# Nanobody design against a Halopiger DUF7344 protein

The target was a DUF7344 domain-containing protein from Halopiger, possibly a single domain of it: MGDANRLRRDELHRIAANERRRAIVATIRDRGAVTVDELVATVAEREPQPTTSGSIDRRTAIEVELLHVHIPMLRAAGVVDFDPTQRKVTPGKHLERVDELLSEEYALASP

The starting binder was a 118-residue nanobody (VHH): QVQLQESGGGLVQPGGSLRLSCIASGRVDRLEFIGWFRQVPGKERTFVSGIFIASGRTYYVNSVKGRFTISRDRAKNTVYLQMNSLKPEDTAVYYCAALEEITGTPYWGQGTQVTVSS

In silico complex, binder last:
């Protein structure tokens, strides 16, 4: 049981390797439970975006990635929980630990 | 509830073309999105292109714009990815992916290998 509660080093590296997953963790830390739509908006605002007509398509691509890749990965690592009926993401048991570790990497890697 | 089956992968030289197909079956009337991801060994799956079912609107990641074209045959519940001007960095397993409307439940196909090599 103790080993099942540990966040593995390779899981942390995978979580940290993607800017959108880092943004999700920070958003959940700051706001608690959020909807997928709210996460999409927050992630989109953090990213550089041309002023062209592609911004709606980019938000939709973010949503598709969140639902297929990021939320499942964070859920499997115990970082978030997901309610598919309400499309709501909530803090998981490892959120605070992962946030602490990511904050240390953010400080070293760049603004 | 939904099954996705890819086909059309293979080995091609740089500059070549392939057309991937994804046939959706089951409760396909509840899908809001269908499209493609790809995965290079040792890396995570990343979004490539997709279609929103109600609007017909398409999206492409920047690295494939102008080279890949996604299209849909509604009568056959099939989505196609025409991949032109292929590069070695396009080498990956390509997965069909779909989202159920309302719940956002994701579905995946089994994948089809695309290899771009001389």

The site centred on a target helix bearing Asp57, Thr60, Ala61, Glu63, Val64, Glu65, Leu67, His68 and Val69, with Arg21, Phe82, Pro84 and Arg87 nearby. The binder met it with its CDR loops and framework residues Phe37, Glu44, Phe47 and Trp108. Numbering is sequential along each chain and follows no antibody scheme. All structures and outcomes here were computed, and none was measured.

## 1. Phe33→Met, Ala98→Asn

In the starting binder, CDR1 Phe33 packed against target Val64, and CDR3 Ala98 made a backbone hydrogen bond to target His68. Mutating both was predicted to be strongly deleterious. No reliable pose emerged, so either losing the ring or crowding position 98 could have been responsible.

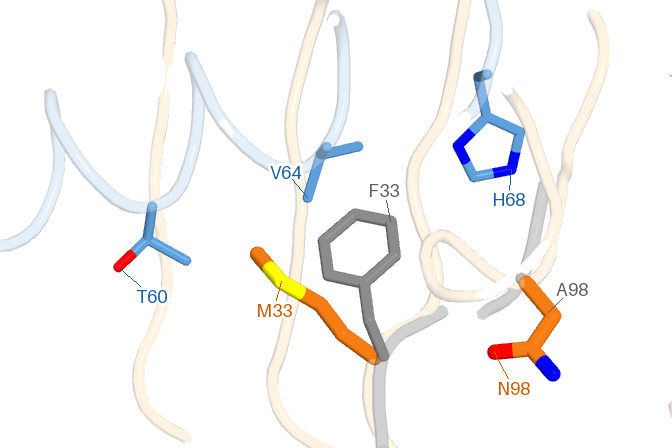
Phe33→Met and Ala98→Asn overlaid on the earlier pose near Thr60, Val64 and His68, with old side chains gray, new ones orange and target residues blue. Here and below, any dashes link polar atoms that lie close in one sampled model; the discussion ignores those that don't recur across predictions.

## 2. Leu99→Val, Thr103→Phe

Within CDR3, Leu99 lay against target Val64, Leu67 and His68, while Thr103 grazed target Pro84 and Arg87. Predicted binding was greatly reduced, and the variant could not be placed with confidence. Valine may have been too short to cover the helix, or phenylalanine too bulky for its spot.

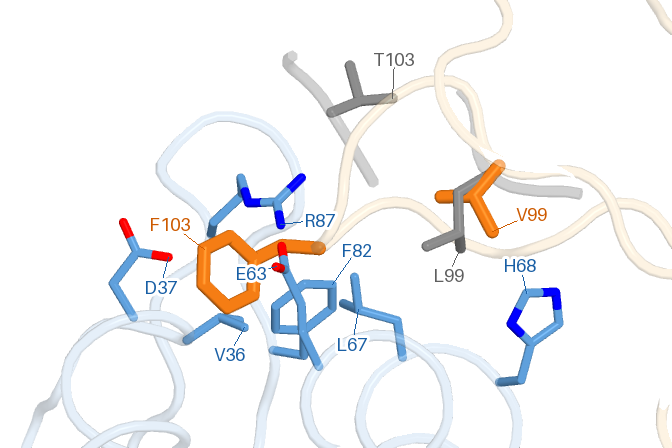
Leu99→Val and Thr103→Phe overlaid on the earlier pose near target Leu67, His68, Phe82 and Arg87.

## 3. Tyr59→Trp, Ala97→Glu, Ala98→Thr

CDR2 Tyr59 rested on target Asp57, Arg58 and Ala61. In CDR3, Ala97 touched target His68 and Ala98 hydrogen-bonded to it. This variant came out behind in the prediction, again without a dependable pose. All three mutations added bulk, which a close-fitting interface may not have accommodated.

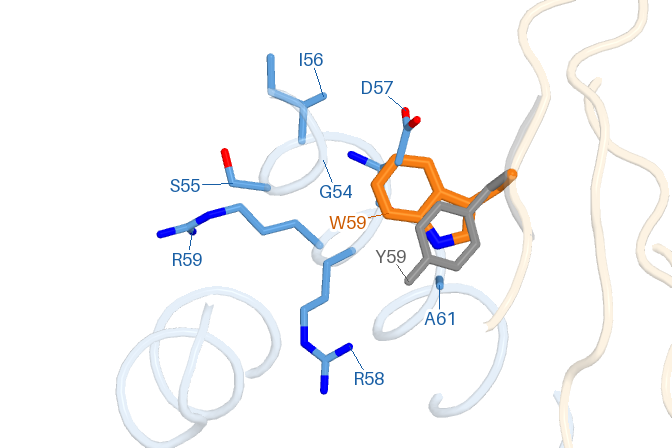
Tyr59→Trp overlaid on the earlier pose near target Asp57, Arg58 and Ala61.

## 4. Phe52→Ala, Glu101→Arg

CDR2 Phe52 packed against target Thr60 and Val64, whereas CDR3 Glu101 had no stable partner. The pair was predicted to improve binding greatly and entered the running best.

Ala52 made no lasting contact and Arg101 only brushed target Arg87, so the contacts did not explain the gain. Removing the ring may have let the binder settle differently, or the charge reversal may have suited an acid-rich target.

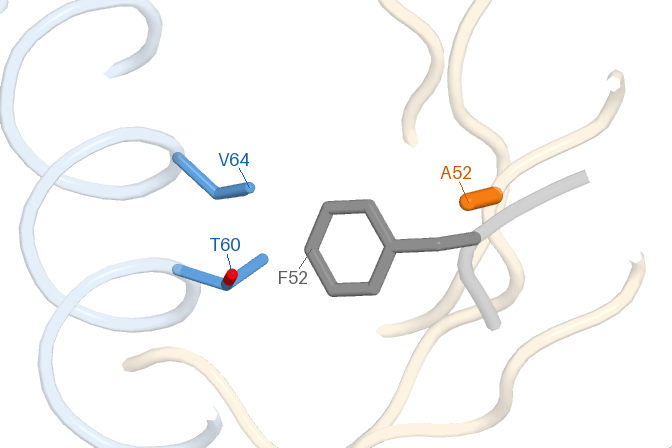
Phe52→Ala beside target Thr60 and Val64.

## 5. Glu32→Met, Tyr59→Phe

CDR1 Glu32 now formed a salt bridge with target Arg87 while sitting near the like-charged target Glu63. Binder Tyr59 lay on target Asp57 and Thr60. The mutations were predicted to impair binding.

Phe59 kept both contacts and binder Phe33 reached target His68, but Met32 only skimmed Glu63. Losing the salt bridge or the tyrosine hydroxyl may have outweighed any relief from repulsion.

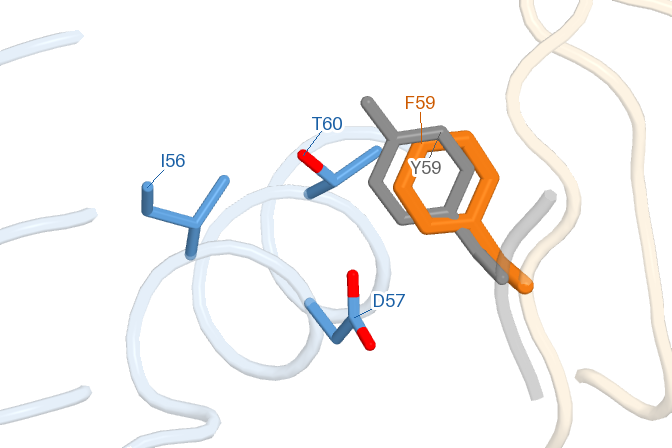
Tyr59→Phe beside target Ile56, Asp57 and Thr60.

## 6. Phe33→Pro, Leu99→Lys, Gly104→Ser

Binder Phe33 covered target Thr60 and Val64, and Leu99 covered target Val64, Leu67 and His68. CDR3 Gly104 lightly touched target Leu67 and Arg87. The variant fell far behind in the prediction and had no credible pose. Replacing two hydrophobic contacts with a rigid proline and a charged lysine probably undermined packing on the helix.

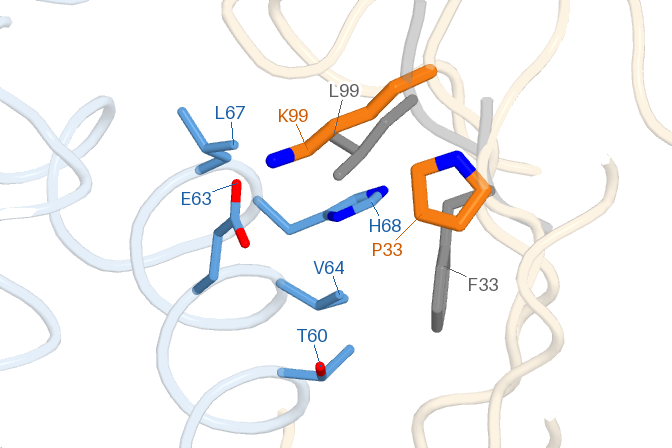
Phe33→Pro and Leu99→Lys overlaid on the earlier pose near target Thr60, Val64, Leu67 and His68.

## 7. Ile102→Val, Gly104→Leu, Pro106→Ala

In CDR3, Ile102 grazed target Pro84 and Arg87, Gly104 grazed target Leu67 and Arg87, and Pro106 packed against target His68. Together the mutations were predicted to be beneficial, and all three were carried forward.

Leu104 packed against target Phe82, Pro84 and Arg87, while Val102 still brushed Pro84 and Ala106 retained His68. Binder Glu32 moved away from target Glu63, and Leu99 lost Val64. Covering a largely nonpolar patch with leucine was a plausible source of the gain, although it was not tested alone.

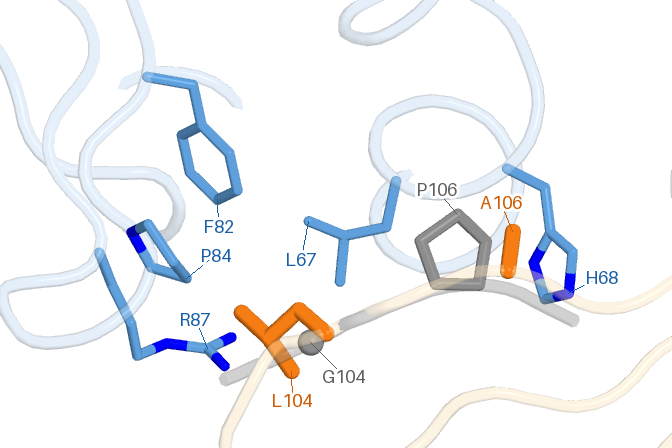
Gly104→Leu and Pro106→Ala among target Leu67, His68, Phe82, Pro84 and Arg87.

## 8. Glu32→Arg, Phe33→Tyr

Binder Glu32 now made only slight contact with target Arg87, and Phe33 lay on target Thr60 and Val64. Predicted binding was reduced.

Arg32 bridged to target Glu63 but approached the positive Arg87, and Tyr33 packed against Val64 and His68. Binder residues 101 and 102 gained backbone hydrogen bonds to Arg87, and Leu99 regained Val64. However, binder Phe47 lost Val64, Leu104 lost Phe82, and framework Lys65 lost its salt bridge to target Asp57. The new contacts apparently did not repay those losses.

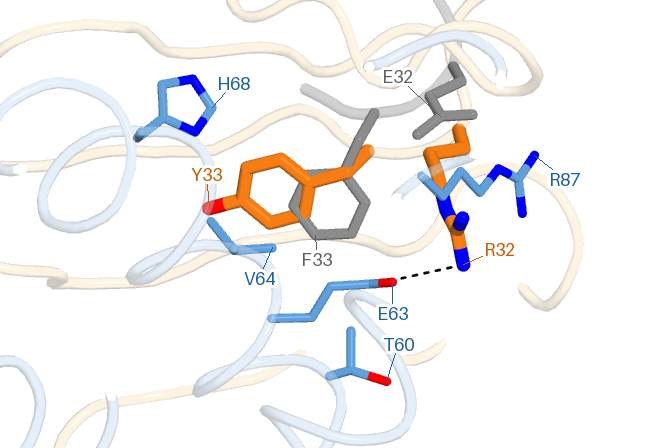
Glu32→Arg and Phe33→Tyr among target Thr60, Glu63, Val64, His68 and Arg87.

## 9. Glu32→Ile, Glu100→Asp

Binder Glu32 skimmed target Arg87, and CDR3 Glu100 had no steady contact. This pair was predicted to be neutral, leaving the running best in place. Neither new residue engaged the target, suggesting that these side chains contributed little in this pose.

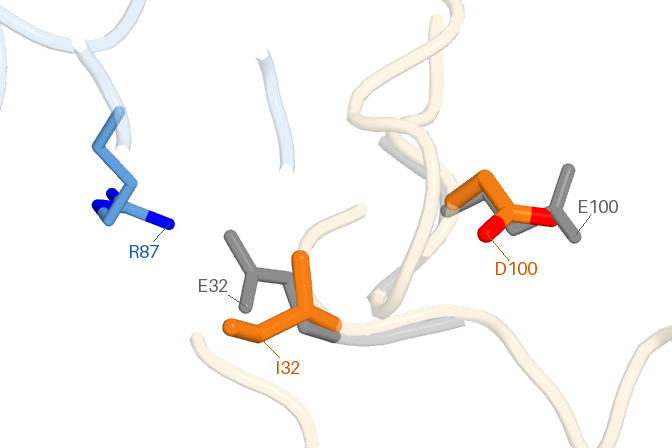
Glu32→Ile and Glu100→Asp, shown with target Arg87.

## 10. Glu32→Asp, Phe33→Ala, Arg57→Lys

Binder Glu32 lay at the edge of target Arg87, Phe33 against target Thr60 and Val64, and CDR2 Arg57 against target Ile56. The combination was predicted to impair binding severely and yielded no trustworthy pose. Two mutations preserved charge, so removal of the Phe33 ring was the likeliest cause.

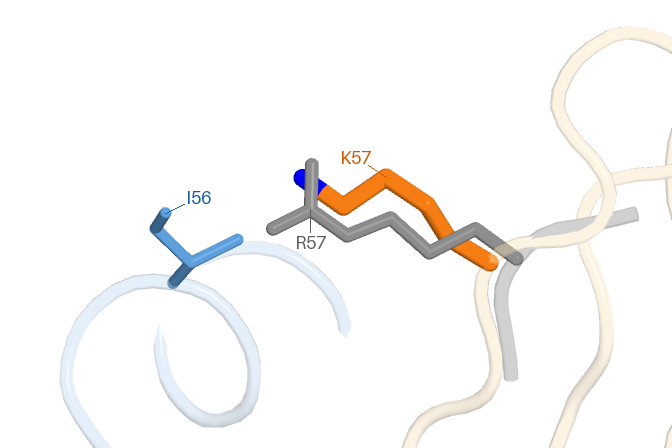
Arg57→Lys overlaid on the earlier pose beside target Ile56.

## 11. Phe33→Met, Thr103→Tyr

Binder Phe33 spanned target Thr60 and Val64, while Thr103 just reached target Pro84. The prediction put this variant behind the running best.

Met33 held only Val64. Tyr103 packed against Pro84, and binder Leu104 gained Leu67 and a backbone hydrogen bond to His68. Meanwhile, binder Phe37 lost target Glu65 and His68, and Ala98 lost its hydrogen bond. Gains along CDR3 seemed to come at the expense of the central contacts.

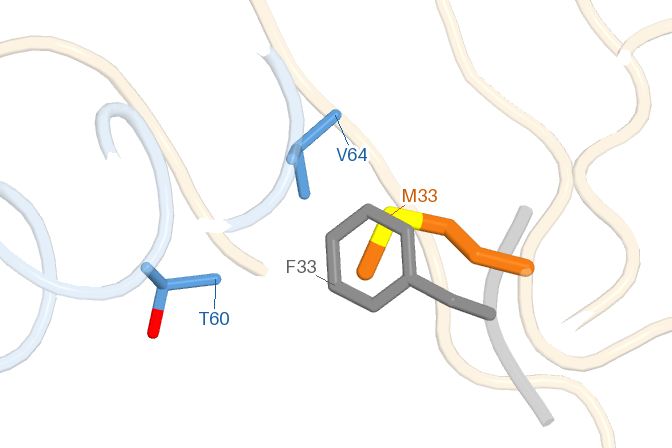
Phe33→Met beside target Thr60 and Val64.

## 12. Arg57→Leu, Ala98→Gly

Binder Arg57 rested on target Ile56, and the Ala98 backbone bonded to target His68. These mutations were predicted to be deleterious.

Leu57 had no stable contact, while Gly98 preserved the hydrogen bond. The cost may have come from the lost packing and charge at 57, or from glycine loosening the base of CDR3.

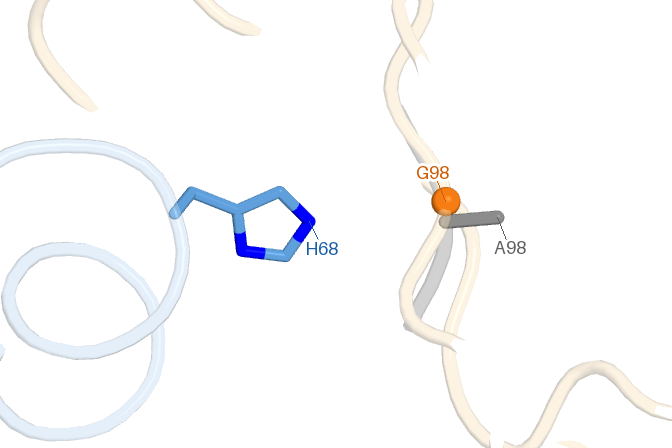
Ala98→Gly beside target His68.

## 13. Ala52→Arg, Ala98→Ser

Binder Ala52 had no lasting partner, and Ala98 made its backbone bond to target His68. Predicted binding was improved, and the variant became the running best.

Arg52 formed a salt bridge with target Glu63, and Ser98 kept the backbone bond. Binder Glu32 again bridged to target Arg87, while also nearing Glu63. Arginine probably helped by pairing with that acid and offsetting the repulsion, though serine's share could not be separated.

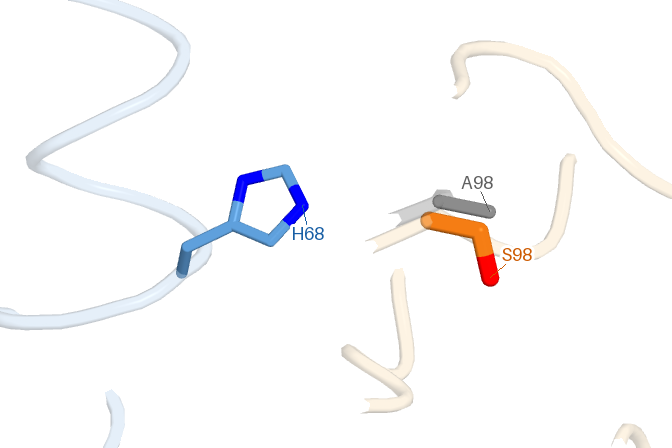
Ala98→Ser beside target His68.

## 14. Leu99→Val, Val102→Pro, Leu104→Arg

Binder Leu99 packed against target Leu67 and His68, Val102 brushed target Pro84, and Leu104 covered target Phe82, Pro84 and Arg87. The variant came out far behind in the prediction.

Val99 kept both partners, and Pro102 grazed Arg87. Arg104 bridged to target Glu63 and touched Leu67, but left Phe82 and Pro84 and pressed against the like-charged Arg87. Binder Glu32 lost its salt bridge. Trading nonpolar packing for mixed electrostatics probably hurt, and proline may have distorted the loop.

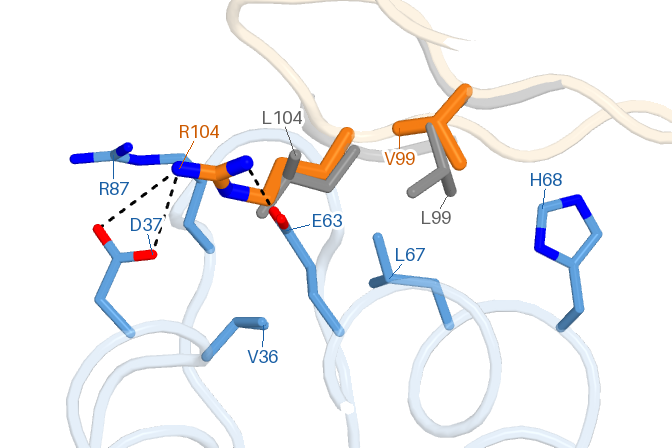
Leu99→Val and Leu104→Arg near target Glu63, Leu67, His68 and Arg87, with the old binder overlaid on the new pose.

## 15. Ser98→Ala, Leu99→Asn, Val102→Pro

Binder Ser98 hydrogen-bonded to target His68, Leu99 lay on target Leu67 and His68, and Val102 skimmed target Pro84. The set was predicted to be strongly deleterious.

Ala98 and Asn99 retained those contacts, and Pro102 grazed Pro84 and Thr85. Some packing was gained elsewhere, but binder Glu32 lost its bridge to Arg87. Since alanine had served at 98 before, the likelier causes were polar asparagine against Leu67 or the proline shared with the previous variant.

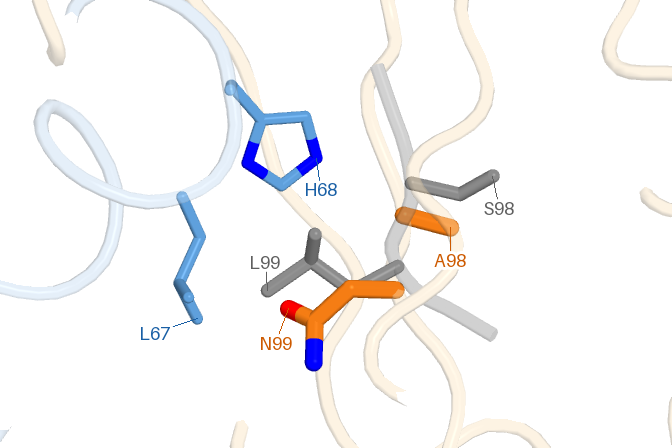
Ser98→Ala and Leu99→Asn beside target Leu67 and His68.

## 16. Arg57→Asn, Tyr59→Gly, Leu104→Tyr

Binder Arg57 lightly touched target Ile56 and Asp57, Tyr59 packed against target Asp57 and Thr60, and Leu104 sat on target Phe82, Pro84 and Arg87. Predicted binding was sharply reduced.

Tyr104 packed against target Val36, Leu67, Phe82 and Arg87 and hydrogen-bonded to Glu63 and Arg87. Asn57 shifted to target Ser55, and Gly59 only brushed Ser53 and Ile56. Despite new hydrogen bonds elsewhere, binder Glu32 and Lys65 lost their salt bridges, and Phe47 lost its packing on target Glu65. Removing the Tyr59 ring may have unseated the binder, masking any merit of Tyr104.

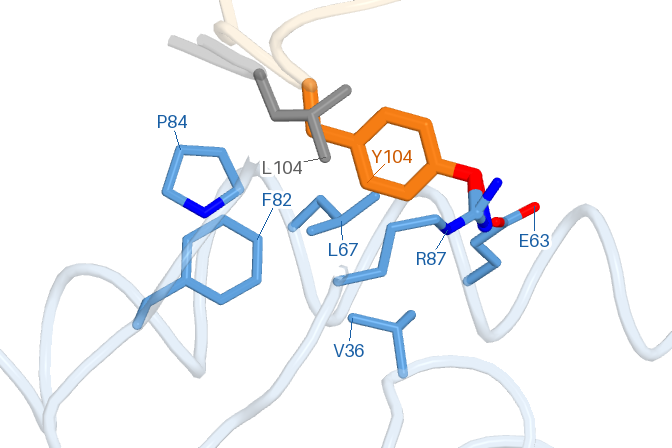
Leu104→Tyr among target Val36, Glu63, Leu67, Phe82, Pro84 and Arg87.

## The resulting design

Variant 13 was the best overall, with a confidently modelled interface and predicted binding far above that of the start. It carried Phe52→Arg, Ala98→Ser, Glu101→Arg, Ile102→Val, Gly104→Leu and Pro106→Ala.

Its sequence was: QVQLQESGGGLVQPGGSLRLSCIASGRVDRLEFIGWFRQVPGKERTFVSGIRIASGRTYYVNSVKGRFTISRDRAKNTVYLQMNSLKPEDTAVYYCASLERVTLTAYWGQGTQVTVSS

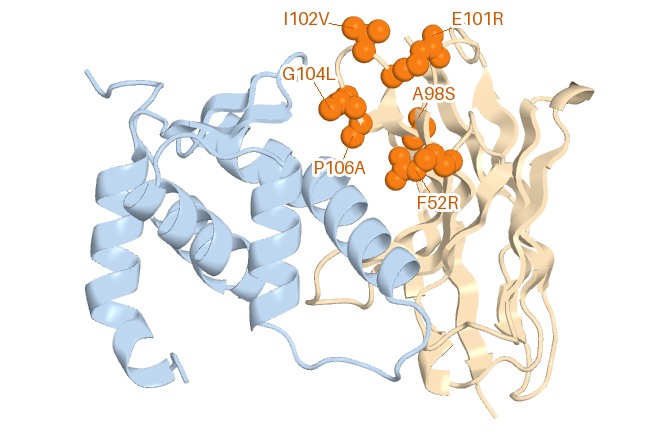
The final complex, with the target pale blue, the binder pale orange and side chains that differ from the start as orange spheres.

## What the predictions favor

The predictions favor aromatic and aliphatic packing along the target helix. Binder Phe33, Phe37, Phe47 and Trp108 together covered target Ala61, Val64, Glu65, His68 and Val69, although the framework residues were never varied. Tyr59 covered Asp57 and Thr60, and Leu99 covered Leu67 and His68. Position 98 suited a small residue, alanine or serine, with its backbone bonded to His68. Leucine at 104 extended the interface onto target Phe82, Pro84 and Arg87.

Around this core, the favored design paired opposite charges: binder Arg52 with target Glu63, Lys65 with Asp57, Glu44 with Arg21 and, less critically, Glu32 with Arg87.

The predictions argue against replacing Phe33, Tyr59 or Leu99, putting proline at 102, or placing arginine at 32 or 104, close to target Arg87. Every variant combined mutations, so these single-position preferences remain inferences. New contacts repeatedly failed to help when established ones were lost.